Mutations of a minibinder against an aldo-keto reductase

The target is aldo-keto reductase family 1 member C4-like isoform X2, from Simiiformes.

Target sequence: MKEINWGQGRRAMEKCKEAGLAKSIGVSNFNRRQLEMILNKPGLKYKPVCNQVECHPYLNQSKLLDFCKSKDIVLVAYSALGTQRLELWMDLNSPVLLEDPVLCALAKKHKRSPALIALRYQLQRGVVVLAKSYNEQRIRENVQVFEFQLTSEDMKVLDGLNRNFRYIVLDFFAGHPDYPFSDEY

Starting binder sequence: RVVLIEVSRKGDEYEVNLFFDDGSIKRYRVKADSKFSDPTGVFVAIPSEDSLVLVLVNEDGEKAVLFLSL

Structure prediction before any mutation:
Amino acid sequence: MKEINWGQGRRAMEKCKEAGLAKSIGVSNFNRRQLEMILNKPGLKYKPVCNQVECHPYLNQSKLLDFCKSKDIVLVAYSALGTQRLELWMDLNSPVLLEDPVLCALAKKHKRSPALIALRYQLQRGVVVLAKSYNEQRIRENVQVFEFQLTSEDMKVLDGLNRNFRYIVLDFFAGHPDYPFSDEY
Amino acid sequence: RVVLIEVSRKGDEYEVNLFFDDGSIKRYRVKADSKFSDPTGVFVAIPSEDSLVLVLVNEDGEKAVLFLSL
């Protein structure tokens, strides 16, 4: 199977707009060059309003985030808490984000869970988080994200965790001309 | 503005919780098609200030579209 998931998601959002289901479109896994190509298209009918990418302290997307903001494109983070993954796409030696010592130290400092620290980090950067919840207890915990703030020093410490690490790489598409993860951003 | 989108399935319904930067939360319950297999992907379209569209895709390539009035 040559084409699949991430290309399909991009196509599905465009089809929803064409069917009149949405007034604007979102895209998924677009890098800067791919966003520029769409934005610079003559006769552009549907400007992307969001770009959905993997984003968390180990892959904070700082450059792509700045670019998206400059174009009024909302960055939507998936895997914001690390991964609770399909085993087929995960390297078992991958670091576990929510066990990171720096993240856990900040969690202790603020008397919050590491997950809440990761969520609050994105909120303070202007990143929208998309999360799938499995239970009511998680939903109640997420309300706490509004009950505290990370300091500017905390934010710098979290920025320092970035190591450009992707949980979701899509290696089977790596040779494709539209593969988005070859460029720096 | 929306800062966190939580999607879950409870029985025959999808529950979507939208968290806003002013601390408010808006909750939606949308009937799930019993024949639609559990989604493998969720895509976001934010079409305007007053609405949000989510597209759920399962491994069969079937799509479910959720229209949420903000």
């Amino acid at each position: 199977m040559k084409e699949i998931n991430w290309g399909q998601g991009r196509r599905a959002m465009e089809k929803c707009k064409e069917a009149g289901l949405a007034k604007s479109i979102g895209v998924s896994n677009f890098n800067r060059r791919q966003l520029e190509m769409i934005l610079n298209k003559p006769g552009l009918k549907y400007k992307p309003v969001c770009n959905q990418v993997e984003c968390h302290p180990y892959l904070n997307q700082s450059k792509l985030l700045d670019f998206c903001k400059s174009k009024d494109i909302v960055l939507v983070a998936y895997s914001a808490l690390g991964t609770q993954r399909l085993e087929l796409w995960m390297d078992l030696n991958s670091p576990v984000l929510l066990e990171d010592p720096v993240l856990c130290a900040l969690a202790k400092k603020h008397k919050r869970s590491p997950a809440l620290i990761a969520l609050r980090y994105q909120l303070q950067r202007g990143v929208v988080v998309l999360a799938k919840s499995y239970n009511e207890q998680r939903i109640r915990e997420n309300v706490q994200v509004f009950e505290f703030q990370l300091t500017s020093e905390d934010m710098k410490v979290l920025d320092g965790l970035n190591r450009n690490f992707r949980y979701i790489v899509l290696d089977f598409f790596a040779g494709h001309p539209d593969y988005p993860f070859s460029d720096e951003y | 503005r929306v800062v966190l989108i939580e999607v879950s399935r409870k029985g025959d319904e999808y529950e979507v919780n939208l968290f806003f930067d002013d601390g408010s939360i808006k909750r939606y319950r949308v009937k799930a098609d019993s024949k639609f297999s559990d989604p493998t992907g969720v895509f976001v379209a934010i079409p305007s200030e007053d609405s949000l569209v989510l597209v759920l895709v399962n491994e069969d390539g079937e799509k479910a579209v959720l229209f949420l009035s903000l």

Nothing here has been measured: every structure and every effect on binding is a model's prediction.

1. The first mutant changes binder Lys63 to Asn. On strand 6, the lysine rests against target Ala12, near the like charge of target Lys15. The predicted interface is likely on a par with that of the starting binder, which remains the working design. Asn63 only grazes target Gln8 and Ala12, so reduced packing may offset any relief from repulsion.

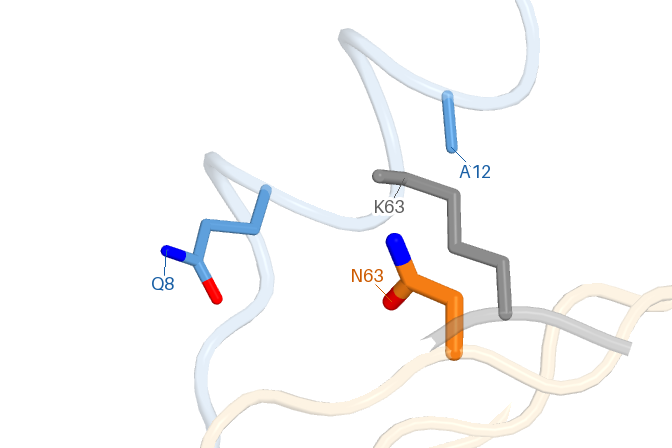
Binder Lys63 to Asn beside target Gln8 and Ala12, with the old side chain gray, the new one orange and target residues blue. The close-ups each come from a single predicted structure, whose polar contacts are dashed; the text goes by what most predictions agree on, which may be fewer bonds.

2. Binder Gly61 to Lys adds a side chain at a strand 6 position with no lasting target contact. The mutation is predicted to leave affinity about as it is, and is not kept. Although the binder shifts, the lysine finds no steady partner, which probably explains its indifference to the added charge.

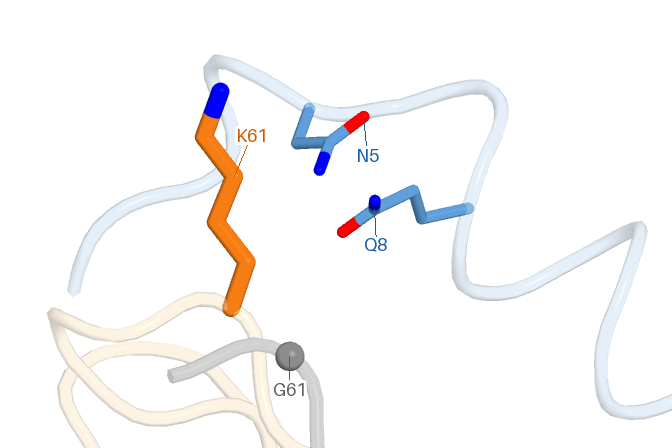
Binder Gly61 to Lys, with target Asn5 and Gln8.

3. Binder Ile5 to Phe and Glu6 to Asn alter strand 1. Ile5 packs against target Val128 and Leu130 and pairs its backbone with target Val129 and Ala131; Glu6 lies against target Ile139 and hydrogen-bonds to target Asn142. Predicted binding after these mutations is weaker, and both are dropped. The mutant cannot be placed reliably on the target. A bulky ring may disturb the strand pairing, but the two effects cannot be separated.

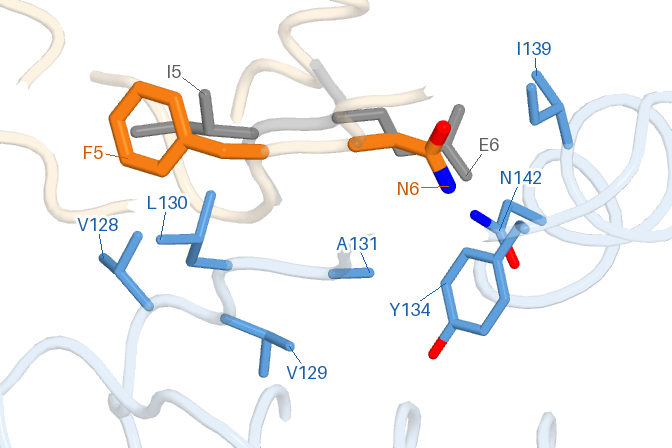
Binder Ile5 to Phe and Glu6 to Asn, with target Val128 through Ala131, Ile139 and Asn142.

4. Binder Ser8 to Val accompanies Lys63 to Glu. The serine touches target Ser133, while the lysine sits by target Ala12 and Lys15. The modelled interface is likely better, and this mutant becomes the working design. Val8 additionally reaches target Ile139, and Glu63 forms a salt bridge with target Lys15. Either added nonpolar contact or the exchange of repulsion for attraction could account for the gain.

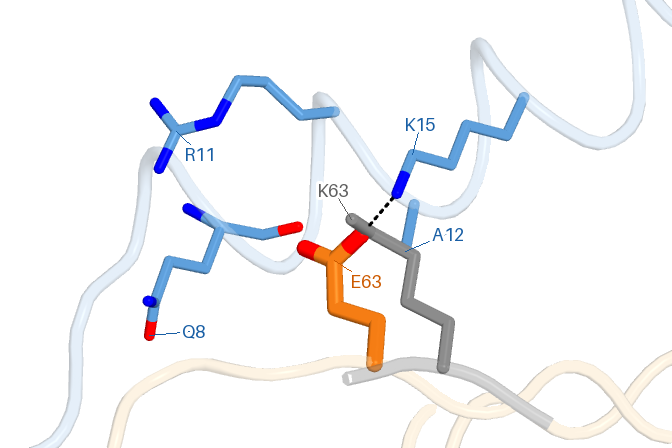
Binder Lys63 to Glu, with target Gln8, Arg11, Ala12 and Lys15.

5. Binder Phe19 to Leu replaces a strand 2 ring lying against target Asn142, Val143 and Phe146. The mutation improves predicted affinity and is carried forward. Leucine still meets target Val143 and Phe146, while binder Arg9 gains a backbone hydrogen bond with target Ser133 and binder Asn17 reaches target Ile139. The smaller side chain may let nearby strands settle closer, outweighing the loss of the binder's Glu63 salt bridge.

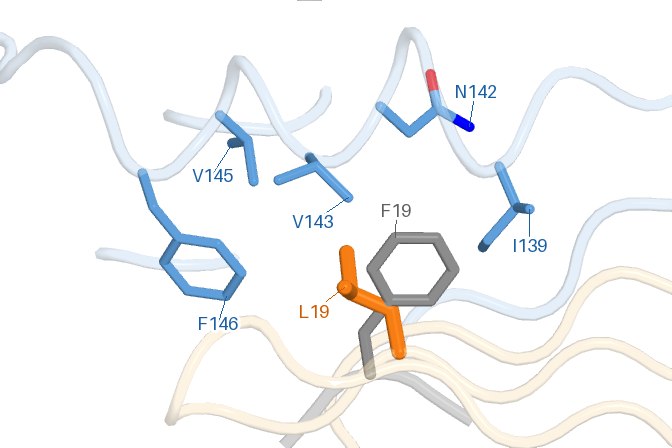
Binder Phe19 to Leu, with target Ile139, Asn142, Val143 and Phe146.

6. Binder Ile5 to Trp enlarges the strand 1 residue facing target Val128 and Leu130. Binding after this mutation is computed to be far weaker, so isoleucine stays. No dependable bound structure emerges. Together with the phenylalanine mutant, this suggests a site that accommodates a branched aliphatic side chain but has little room for an aromatic ring.

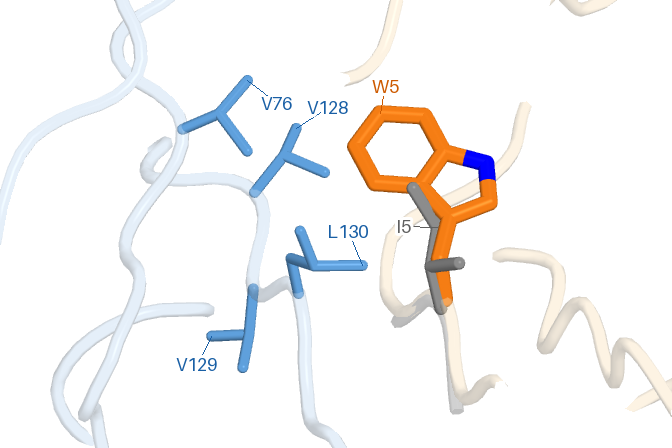
Binder Ile5 to Trp, with target Val76, Val128, Val129 and Leu130.

7. Binder Pro47 to Ile changes a strand 4 residue that rests on target Ala22. The predicted interface likely surpasses that of the working design, and the mutation is adopted. Ile47 meets target Cys50 and Val128, and binder Ala45 pairs its backbone with target Gly26. Proline lacks an amide hydrogen and fits poorly in strands, so isoleucine plausibly helps both backbone geometry and hydrophobic packing.

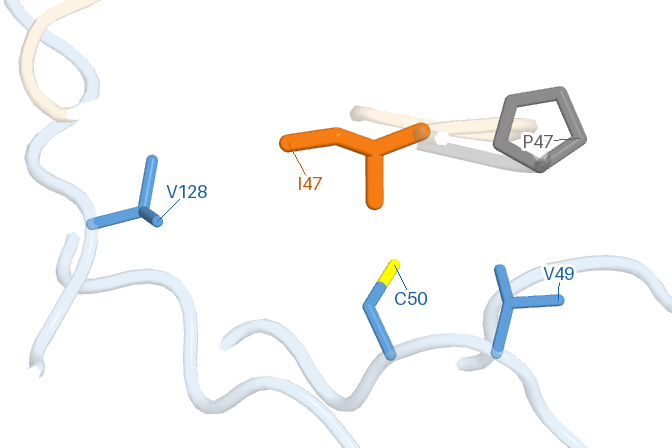
Binder Pro47 to Ile, with the old binder laid onto the new pose beside target Val49, Cys50 and Val128.

8. This mutant combines binder Leu19 to Ala, Asp38 to Asn and Ala64 to Lys. Leu19 contacts target Val143 and Phe146, loop residue Asp38 forms a salt bridge with target Lys132 and a hydrogen bond with target Tyr134, and Ala64 has no steady partner. The combination greatly weakens predicted affinity and is discarded. The binder shifts, Ala19 retains only target Phe146, and neither Asn38 nor Lys64 engages. Lost packing and lost loop anchoring may both contribute.

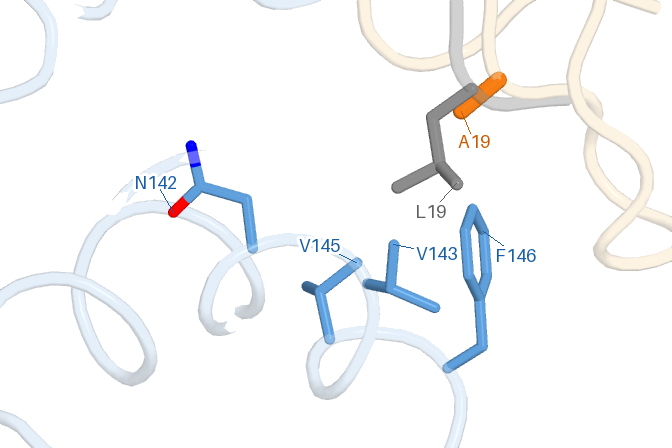
Binder Leu19 to Ala, with target Asn142, Val143, Val145 and Phe146.

9. Binder Arg27 to Glu and Val30 to Thr, on strand 3, join Phe43 to Asn, on strand 4. Arg27 lies near the like-charged target Arg140, Val30 makes no lasting contact, and Phe43 leans on target Ser28. Expected binding after these mutations is stronger, and all three are kept. Glu27 forms a salt bridge with target Arg140; Thr30 merely brushes target Glu3, as Asn43 does target Ser28 and Gln52. Charge reversal is an appealing explanation, but no mutant isolates it.

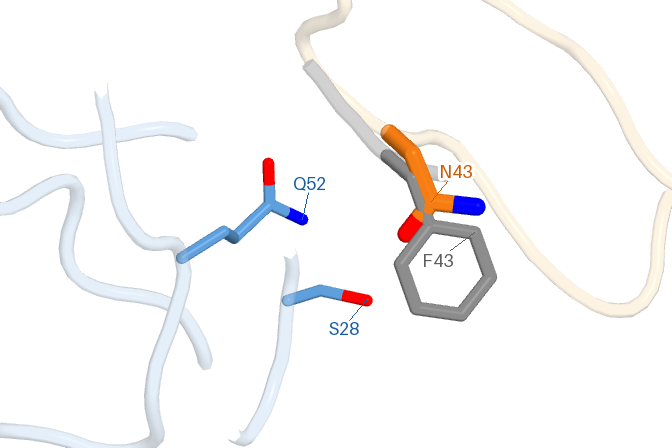
Binder Phe43 to Asn, with target Ser28 and Gln52.

10. Binder Asn17 to Ser, Thr30 to Ile and Phe67 to Leu come together. Asn17 hydrogen-bonds to target Gln137 and touches target Ile139, Thr30 skims target Glu3, and Phe67, on strand 6, packs against target Ile4 and Cys16. The computed interface is likely far worse than that of the working design, which stands. Ser17 loses the hydrogen bond, Leu67 loses target Cys16, and Ile30 scarcely reaches target Ile4. Binder Arg9 also loses its backbone pairing, so the damage may be cumulative.

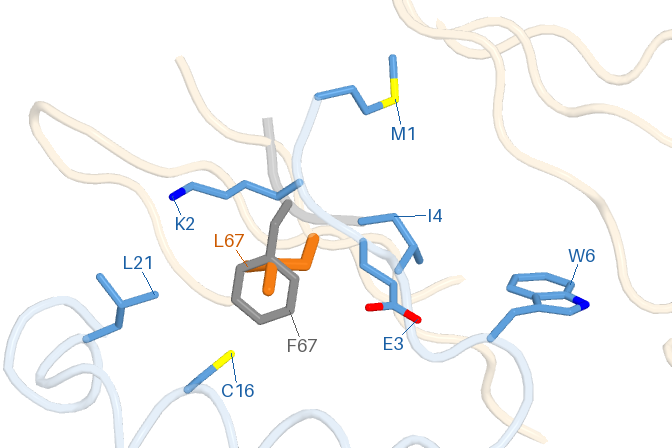
Binder Phe67 to Leu, with target Ile4, Trp6, Cys16 and Leu21.

11. Binder Thr30 to Val and Phe67 to Val revisit the light contact with target Glu3 and the packing against target Ile4 and Cys16. The pair weakens predicted affinity and is set aside. Val30 settles against target Ile4 and Trp6, but Val67 only grazes target Glu3 and Ile4. Both mutants that shrink position 67 fare poorly, suggesting that the ring's reach matters, though neither tests it alone.

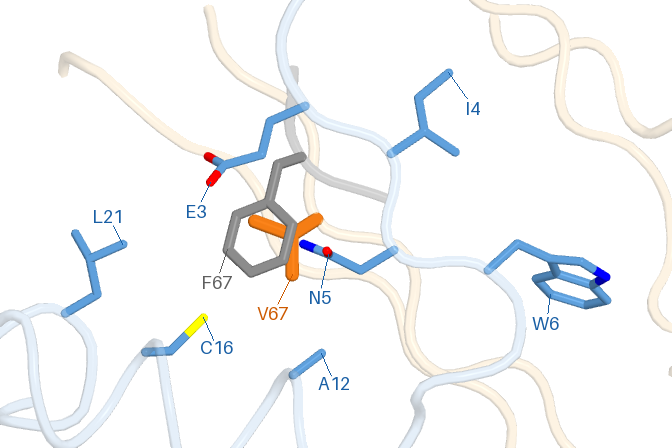
Binder Phe67 to Val, with target Glu3, Ile4, Trp6 and Cys16.

12. Binder Asp38 to Met and Pro39 to Ala alter the loop. Here Asp38 hydrogen-bonds to target Tyr134, and the Pro39 backbone to target Lys132. Modelled binding after these mutations is stronger, and both enter the working design. Met38 lies against target Lys132 and Tyr134, while the backbones of binder Ala39 and Thr40 bond to target Tyr134 and Lys132, respectively. Methionine may suit the ring and the lysine's hydrocarbon stem, and removing proline may let the loop adjust.

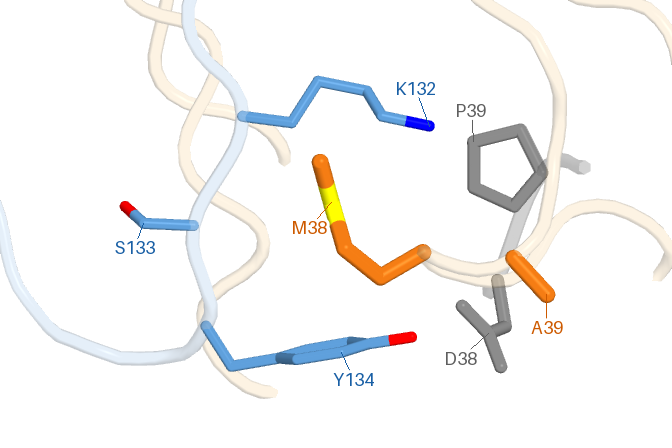
Binder Asp38 to Met and Pro39 to Ala, with target Lys132, Ser133 and Tyr134.

13. Binder Phe20 to Ile accompanies Thr40 to Asp. Phe20, on strand 2, brushes target Phe146, and Thr40 has a backbone hydrogen bond to target Lys132. The predicted interface is likely much poorer than that of the working design, and neither mutation is kept. Both local contacts survive, yet the binder shifts and loses packing against target Met1, Lys2 and Trp6. The contacts at the mutated positions do not explain this.

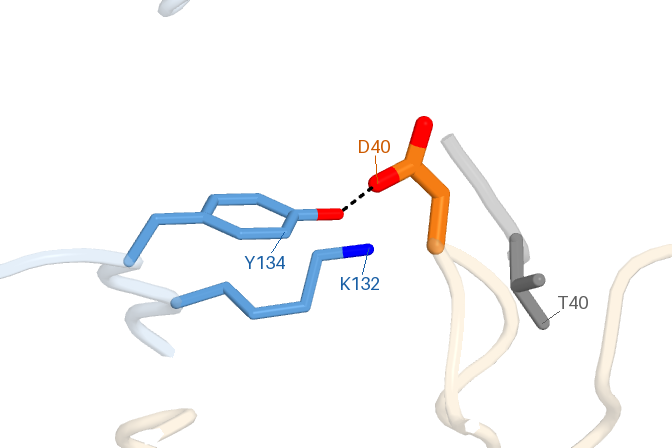
Binder Thr40 to Asp, with target Lys132 and Tyr134.

14. Binder Lys31 to Glu reverses a strand 3 charge in glancing contact with target Trp6. The mutation is expected to weaken affinity, so lysine stays. Glu31 has no steady partner, and contacts elsewhere with target Met1 and Gln137 disappear. Why so peripheral a change has this effect is unclear.

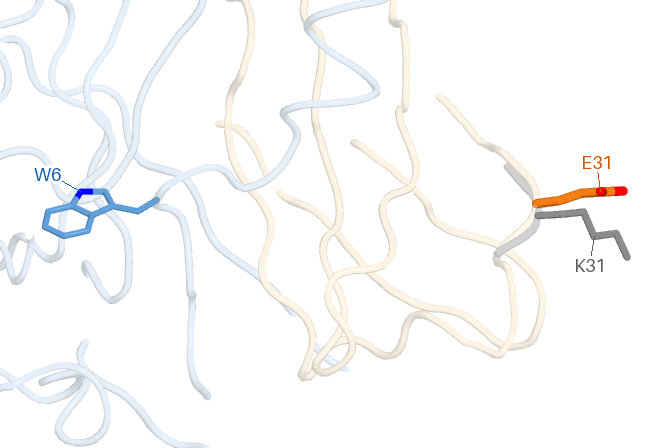
Binder Lys31 to Glu, with target Trp6.

15. Binder Leu4 to Val is paired with Leu19 to Phe. Leu4 packs against target Val129, Ile139 and Asn142, and Leu19 against target Val143 and Phe146. Predicted binding after these mutations is far weaker, and both leucines remain. Val4 hardly reaches target Leu123 and Val129, Phe19 regains target Asn142, and binder Glu6 loses target Gln137 and Arg138. The earlier comparison at position 19 argues against the ring, and shortening residue 4 may also leave a gap.

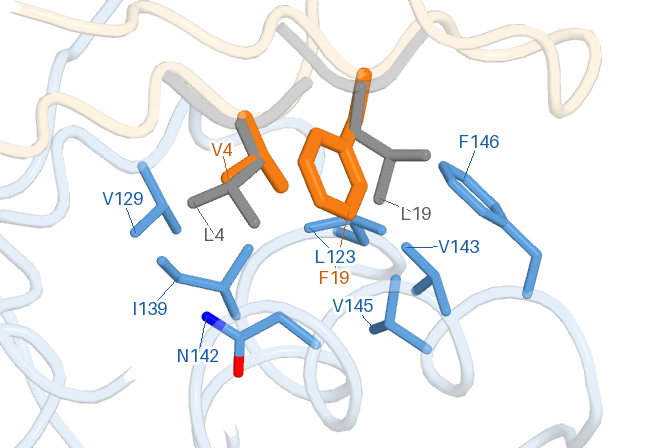
Binder Leu19 to Phe and Leu4 to Val, with target Leu123, Val129, Ile139, Asn142, Val143 and Phe146.

16. Binder Val42 to Lys changes a strand 4 residue that packs against target Leu130 and Lys132 and makes a backbone hydrogen bond to target Gln52. The modelled interface is likely far worse than that of the working design, and valine is retained. The binder shifts, leaving Lys42 without lasting contact. A long, positive side chain probably suits neither the nonpolar leucine nor the target's own lysine.

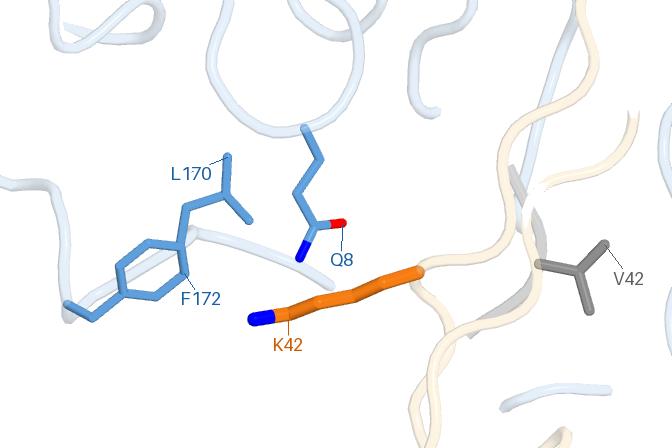
Binder Val42 to Lys, with the old binder laid onto the new pose beside target Gln8, Leu170 and Phe172.

17. Binder Val8 to Ser joins Met38 to Pro. Val8 now lies along target Asn135, Glu136 and Gln137, and Met38 against target Lys132 and Tyr134. The pair sharply weakens predicted affinity and is dropped. Ser8 touches target Ser133 instead, Pro38 disengages, and binder Glu6 loses target Gln137 and Arg138. Serine's lower strand preference and proline's constraint on the loop could each contribute.

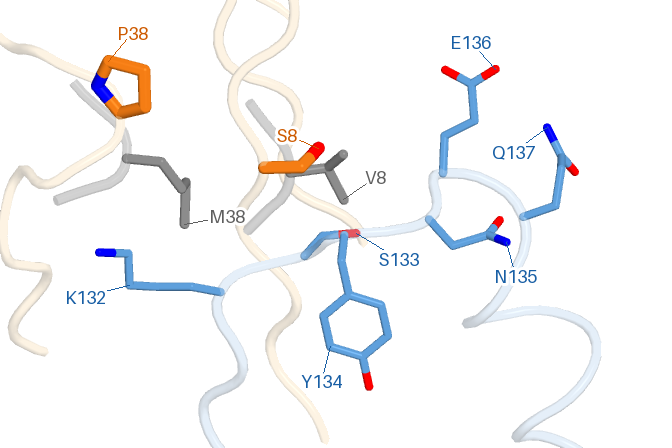
Binder Val8 to Ser and Met38 to Pro, with target Lys132 through Gln137.

The best design overall is mutant 12. It carries Ser8 to Val, Phe19 to Leu, Arg27 to Glu, Val30 to Thr, Asp38 to Met, Pro39 to Ala, Phe43 to Asn, Pro47 to Ile and Lys63 to Glu. Its interface is modelled with confidence, and its predicted binding is far better than that of the starting binder.

Final binder sequence: RVVLIEVVRKGDEYEVNLLFDDGSIKEYRTKADSKFSMATGVNVAIISEDSLVLVLVNEDGEEAVLFLSL

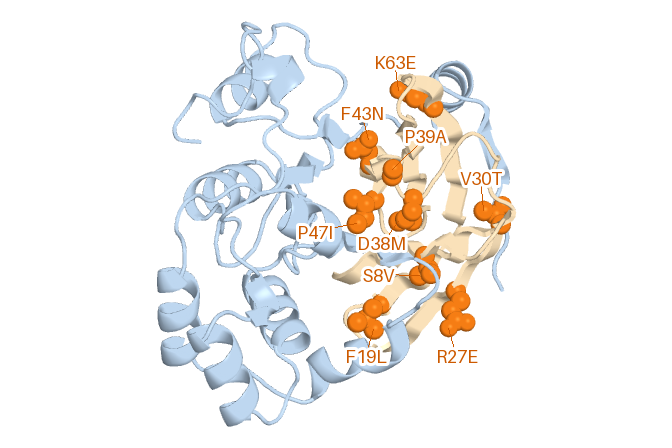
The whole final complex, with the target pale blue, the binder pale orange and side chains that differ from the start as orange spheres.

The predictions favor a binder that pairs its backbone with the target: strand 1 along target Val129 through Asn135, strand 3 with target Lys2, strand 4 with target Gly26, and strand 6 along target Asn5 through Gly9. Medium-sized aliphatic side chains supply much of the packing. Binder Leu4 faces target Val129 and Ile139, Ile5 faces target Val128 and Leu130, Leu19 faces target Val143 and Phe146, Val42 faces target Leu130, and Ile47 faces target Cys50 and Val128.

On the less direct evidence of combined mutations, they also favor binder Val8, a hydrogen-bonding Asn17 near target Gln137, an acid at 27 opposite target Arg140, Met38 and Ala39 beside target Lys132 and Tyr134, and a ring at 67 reaching target Cys16. They disfavor aromatics at binder positions 5 and 19, lysine at 42, proline at 47 and glutamate at 31. Less certainly, they also disfavor proline at 38, Ile20 combined with Asp40, and trimming the favored side chains at 4, 8, 17, 19 or 67.